The target is an ABC transporter permease from Bacillus, or possibly one domain of it: MDETPLYNNHISQNDLPSCTIEEERKIPFCCVIPLPHGFRLVPYCKPQLVYNIGCLGTTKEMCRKTIQVEDCGQTEIDLHILKAKGCISFLVNIDVEPVCEKDVCSSAPHTKEMILCCEGTVCVDQTLKCSINCLPDTHLDCEHVQVCDLQAKPICEDCCHFIKVTGYFQICSD

The starting design is a 66-residue minibinder: MTLLEFFASLNPMEREVILEFLKKHSKKIKEILSKHDSPEKREKALKKYAEGLEDIVRSEFAKSNQ

The site spans target strands around I67, T75, I77 and T127 to S131, plus neighboring loops, including one near the N-terminus. The binder meets it with three helices. All structures and outcomes here are computed, and none has been tested experimentally. Each step mutates the best binder so far, called the parent sequence.

Problem: Where does I56F stand against the parent sequence in predicted binding?

Solution: Behind it. I56, in helix 3, rests against target K65. The variant has no reliable pose, so we can only infer that a rigid ring fits that spot less well than isoleucine.

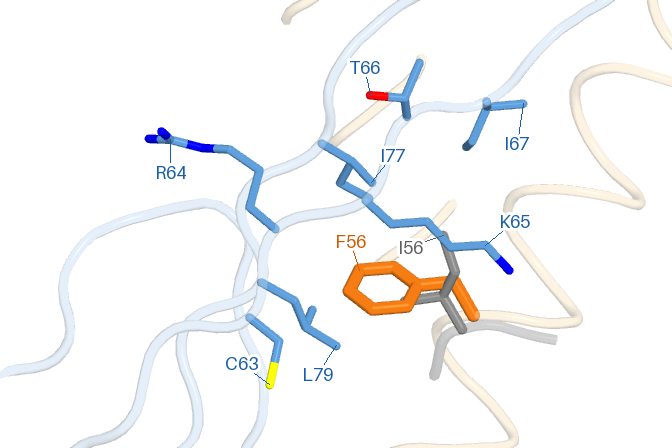
I56F near target K65, I67 and L79, with the old side chain gray, the new one orange and target residues blue. Here and below, any dashes link polar atoms that lie close in one sampled model; the text goes by what most predictions agree on, which may be fewer bonds.

Problem: Does F61M strengthen the binder's modelled hold?

Solution: No, it stays roughly where it was. In helix 3, F61 lies against target T127, K129 and C130, while methionine only grazes target E23 and R25. Binder E16 loses its salt bridge to target K129, but binder M13 reaches target C130, perhaps compensating. F61 stays.

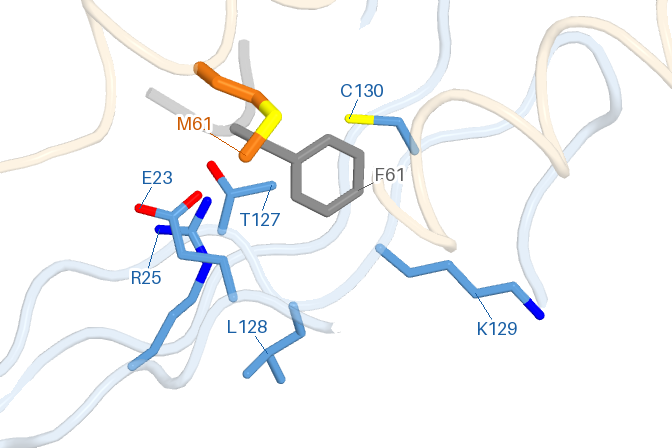
F61M with target E23, R25, T127, K129 and C130.

Problem: Is P12V+K28S+Y49H expected to strengthen, weaken or preserve binding?

Solution: Weaken it greatly. In helix 2, P12 touches target C19 and K28 hydrogen bonds to the backbone of target C72. In helix 3, Y49 covers target V69 and C72 and hydrogen bonds to target T75. Histidine offers less hydrophobic surface, but with no dependable pose and simultaneous changes, the cause is unresolved.

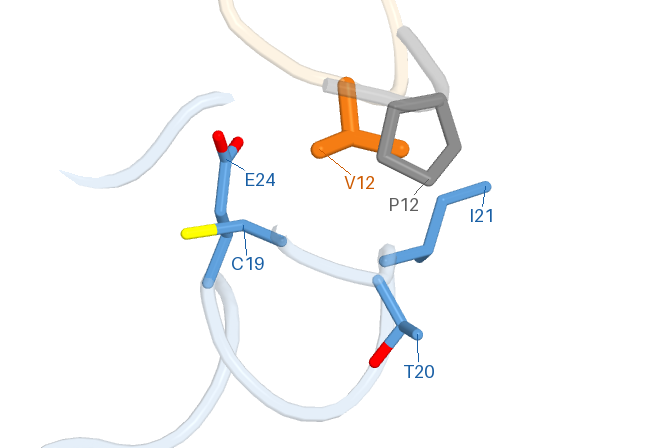
P12V beside target C19, T20 and I21.

Problem: Is L19M+E20A+L53M worth pursuing?

Solution: No, it is predicted to bind worse. In helix 2, L19 brushes target Y7, and E20 hydrogen bonds to target S131 and the backbone of target I132. L53, in helix 3, contacts target I67. Alanine cannot make E20's bonds, though this variant, which finds no clear pose, cannot single it out.

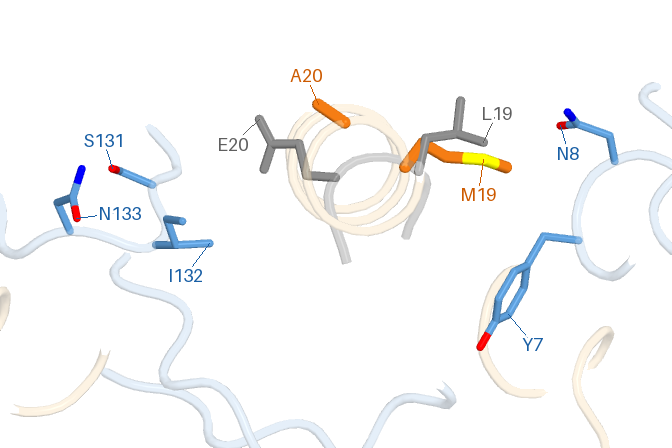
E20A and L19M near target Y7, S131 and I132.

Problem: If F7D were the only change, would predicted binding remain the same?

Solution: No, it would decrease. F7, in helix 1, sits against target I11. The variant cannot be placed with confidence, plausibly because a small charged group is a poor partner for a hydrophobic side chain.

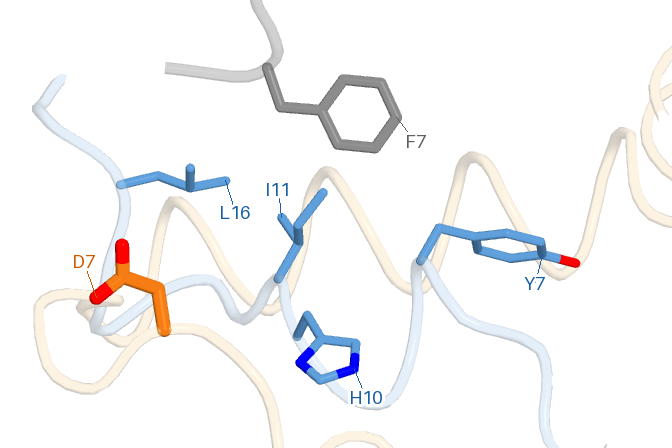
F7D laid onto the earlier design's pose, near target Y7, I11 and L16.

Problem: How does K23E compare with the parent sequence?

Solution: It comes out ahead in predicted binding and is carried forward. K23, in helix 2, hydrogen bonds to target Y7 through its backbone. E23 makes no lasting target contact, and binder M13 loses touch with target R25. The contacts do not explain the gain.

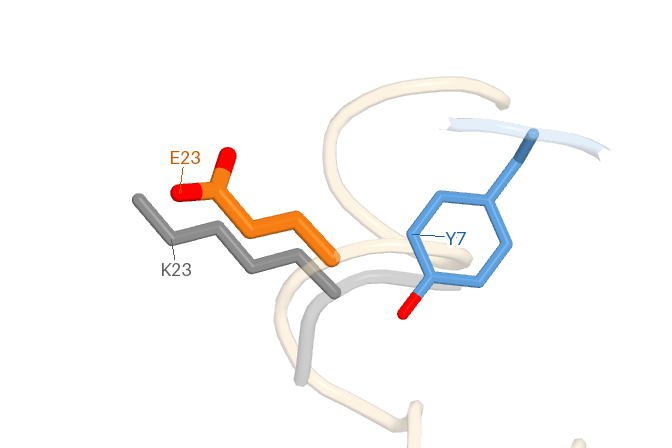
K23E beside target Y7.

Problem: Does P12L+R15L+S64A tighten the predicted grip?

Solution: No, it loosens it. P12 meets target C19, while R15, also in helix 2, leans on target L16 and hydrogen bonds to the backbone of target P17. S64, in the tail, bonds to the backbone of target T127. No trustworthy pose emerges. Removing those polar side chains may be the cost, but their effects cannot be separated from P12L.

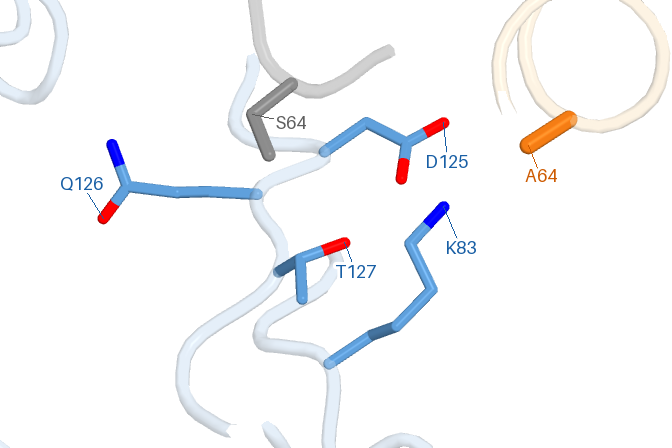
S64A laid onto the earlier design's pose, near target D125, Q126 and T127.

Problem: What is the best estimate for E20L: stronger, weaker or unchanged binding?

Solution: Much weaker, by this estimate, with no credible pose. Leucine could in principle lie against target I132 as E20 does, but it cannot accept hydrogen bonds from target S131 or the I132 backbone. Covering those groups without satisfying them is probably costly.

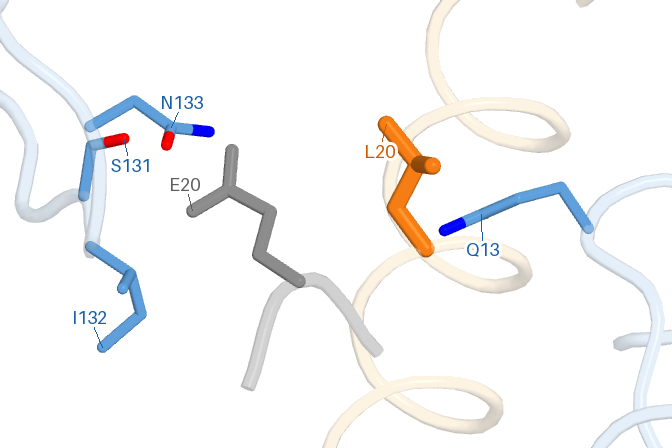
E20L laid onto the earlier design's pose, near target S131, I132 and N133.

Problem: Is K30H worth pursuing?

Solution: Not for predicted binding, which is about unchanged. K30, in helix 2, has no persistent partner in this parent sequence, and histidine only skims target M1. Little is lost or gained, and K30 stays.

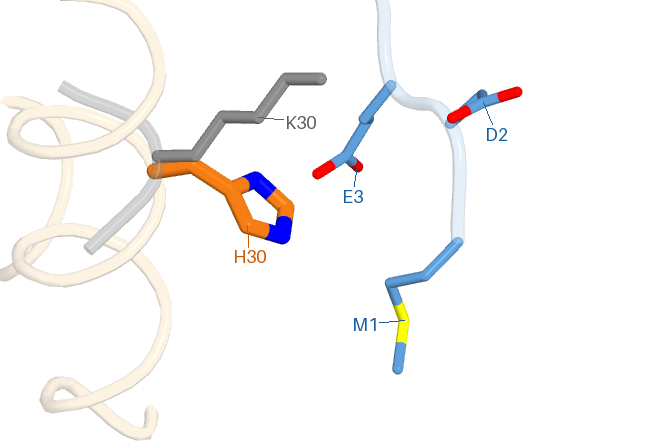
K30H near target M1, D2 and E3.

Problem: With E20I alone, would modelled binding hold steady?

Solution: No, it would fall sharply, again without a reliable pose. Isoleucine cannot replace the bonds to target S131 and I132 either. Every nonpolar replacement tried here loses ground, twice as a lone mutation, which suggests that glutamate's polar tip is what matters.

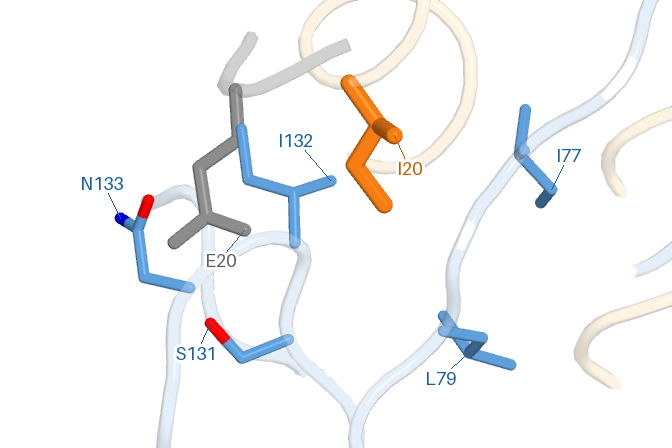
E20I among target I77, L79, S131 and I132.

Problem: Where does V17I+R42K+N65F stand?

Solution: Level with the parent sequence in predicted binding, so it is set aside. In helix 2, I17 keeps valine's contact with target C130 and adds target I132. In the tail, F65 settles against target E24, which asparagine hardly reached. K42, in helix 3, loses arginine's salt bridge to target E3. These changes may cancel.

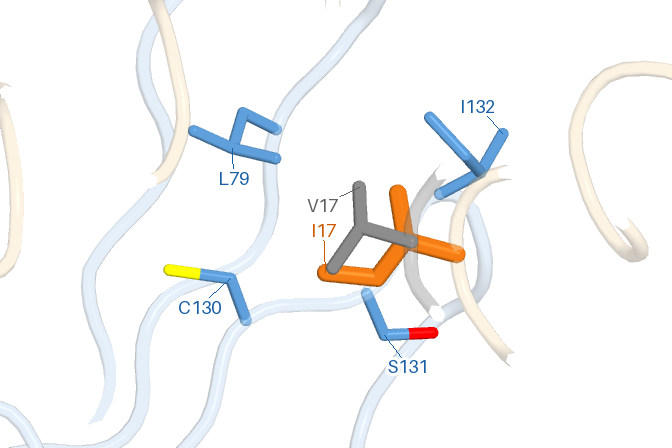
V17I with target L79, C130 and I132.

Problem: Does A8E+S26R+E60G strengthen the computed interaction?

Solution: No, it gets weaker, and the pose is uncertain. A8, in helix 1, fits against target P17, and S26, in helix 2, just reaches target Y7. E60, in helix 3, contacts target I81 and bonds through its backbone to target T127. Larger charged residues could crowd the first two spots, and glycine could loosen the helix, but none is tested alone.

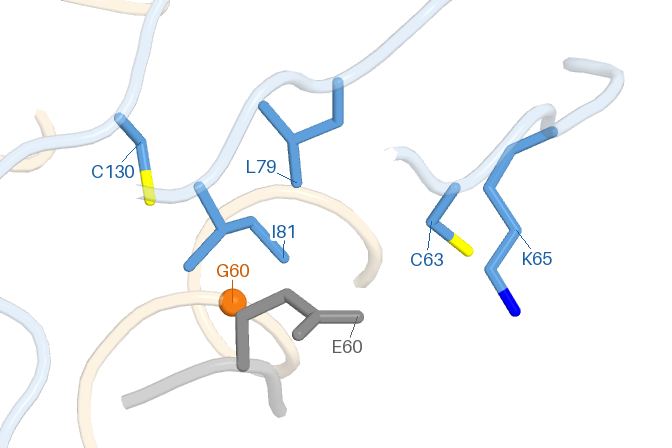
E60G near target L79, I81 and C130.

Problem: Should we expect K28E+I32M+Y49F to strengthen, weaken or preserve binding?

Solution: Strengthen it, by this estimate, and all three mutations are carried forward. K28 only grazes target Q74 and T75 in this parent sequence, whereas E28 hydrogen bonds to T75. Further along helix 2, methionine extends I32's contact with target C72 to target V69, G73 and Q74. F49 gives up tyrosine's bond to T75 and its contact with C72, but still covers target I67, V69 and T75.

Binder L22 and S26 also gain contact with target L6. Target T75 in effect trades hydrogen-bond partners while the ring stays in place, a plausible advantage, though the credit belongs to the whole set.

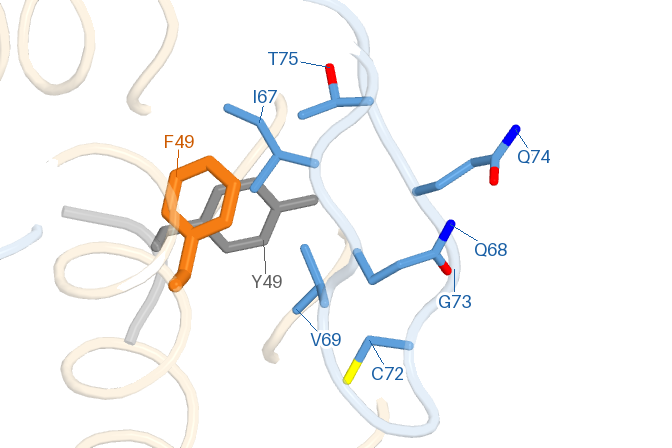
Y49F with target I67, V69, C72 and T75.

Problem: Is Q66N worth taking further?

Solution: Not for binding, where the prediction hardly moves. The terminal Q66 scarcely reaches target I27, and the shorter asparagine has no stable partner. This end of the chain seems to contribute little, and Q66 stays.

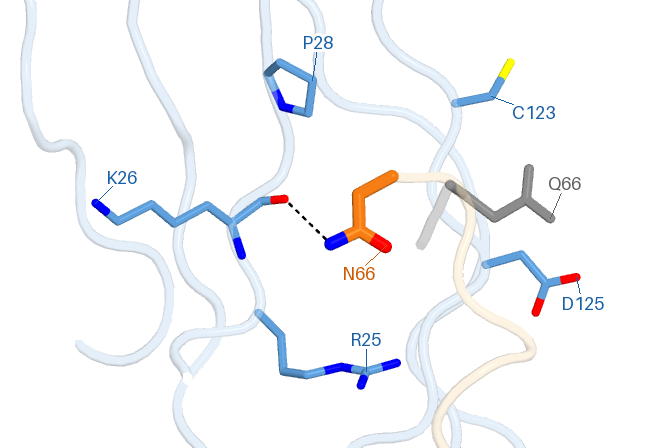
Q66N near target R25, K26 and D125.

Problem: If L22I were the only difference, would predicted binding stay the same?

Solution: No, it would decrease. Both side chains contact target L6 and Y7 from helix 2. Despite new contacts near the start of that helix, binder L19 leaves target Y7, and hydrogen bonds vanish between binder E28 and target T75 and between binder K30 and the target T4 backbone. Isoleucine branches closer to the backbone, which may shift how the helix sits.

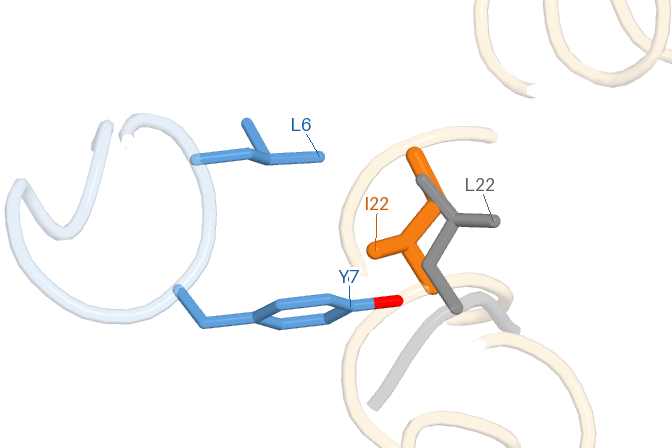
L22I against target L6 and Y7.

Problem: How does K24F+L33W+F61N compare with the parent sequence?

Solution: It falls far behind in predicted binding, with no convincing pose. In helix 2, K24 lies along target I132 and hydrogen bonds to target N133, while L33 lightly touches target L6, V69 and C72. F61 covers target T127, K129 and C130. A lost bond, tryptophan's bulk or a small polar residue at 61 could each contribute. Since methionine was tolerated at 61, losing the ring is unlikely to explain everything.

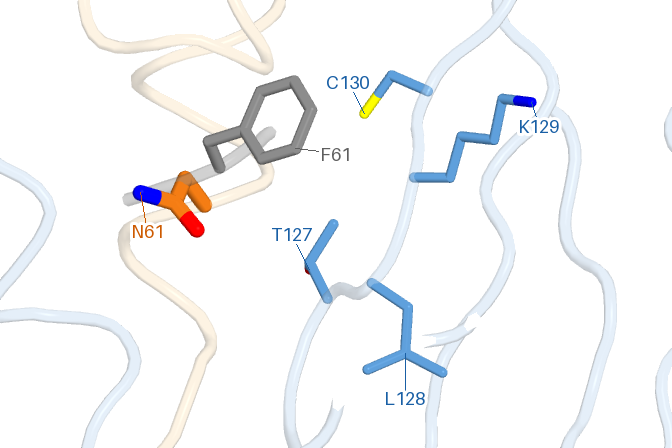
F61N beside target T127, K129 and C130.

Problem: Does L53M strengthen the binder's hold?

Solution: Yes, in the prediction it does, and it is kept. Leucine contacts target I67, while the longer, flexible methionine also reaches target I77, probably filling that hydrophobic patch more fully. Binder F21 gains target I67 and binder K24 bonds to the target I132 backbone, although some contacts around target V69 and C72 disappear. L53M appeared earlier in a losing combination with L19M+E20A, on a different parent sequence, so a poor set can conceal a useful mutation.

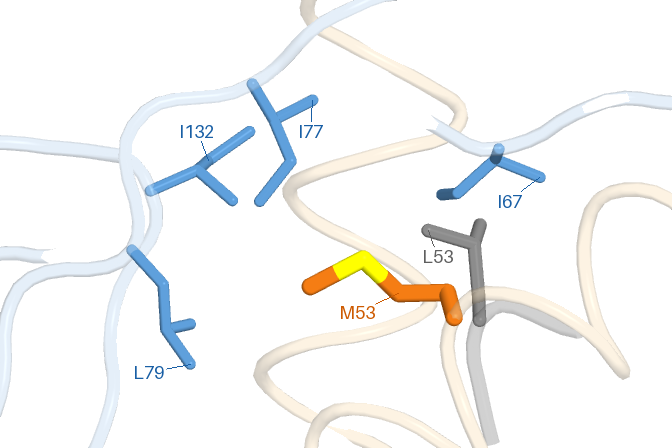
L53M with target I67, I77, L79 and I132.

The best design overall carries K23E+K28E+I32M+Y49F+L53M. It has a confidently modelled interface and is predicted to bind far better than the start.

Its sequence is: MTLLEFFASLNPMEREVILEFLEKHSKEIKEMLSKHDSPEKREKALKKFAEGMEDIVRSEFAKSNQ

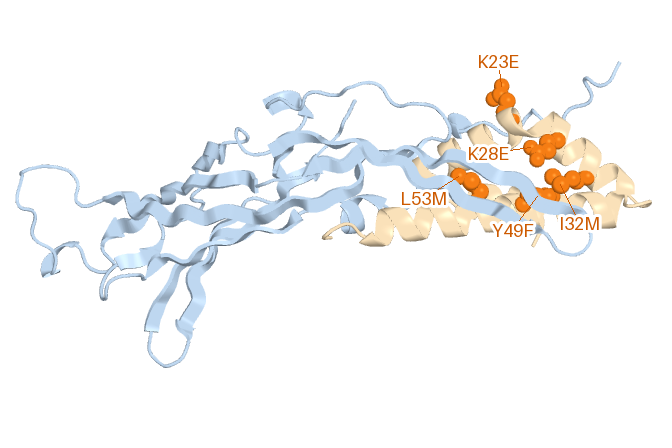
The final complex, with the target pale blue, the binder pale orange and the side chains that differ from the start as orange spheres.

For this target, the predictions favor hydrophobic coverage of I67, V69, T75 and I77, supplied by binder F21, F49 and M53, with binder M32 over target C72 to Q74. They also favor polar partners beside that patch: above all binder E20 for target S131 and the I132 backbone, with binder E28 bonding to target T75. Binder R15, K24 and S64 add hydrogen bonds, though none was tested alone.

Elsewhere, the models prefer binder F7 against target I11, leucine at binder 22 against target Y7, and glutamate at binder 23 for reasons the contacts leave open. Binder 61 accepts phenylalanine or methionine, and the swaps at 30 and 66 make little difference. The changes to avoid, by these predictions, are a nonpolar residue at binder 20, aspartate at 7, isoleucine at 22 and phenylalanine at 56.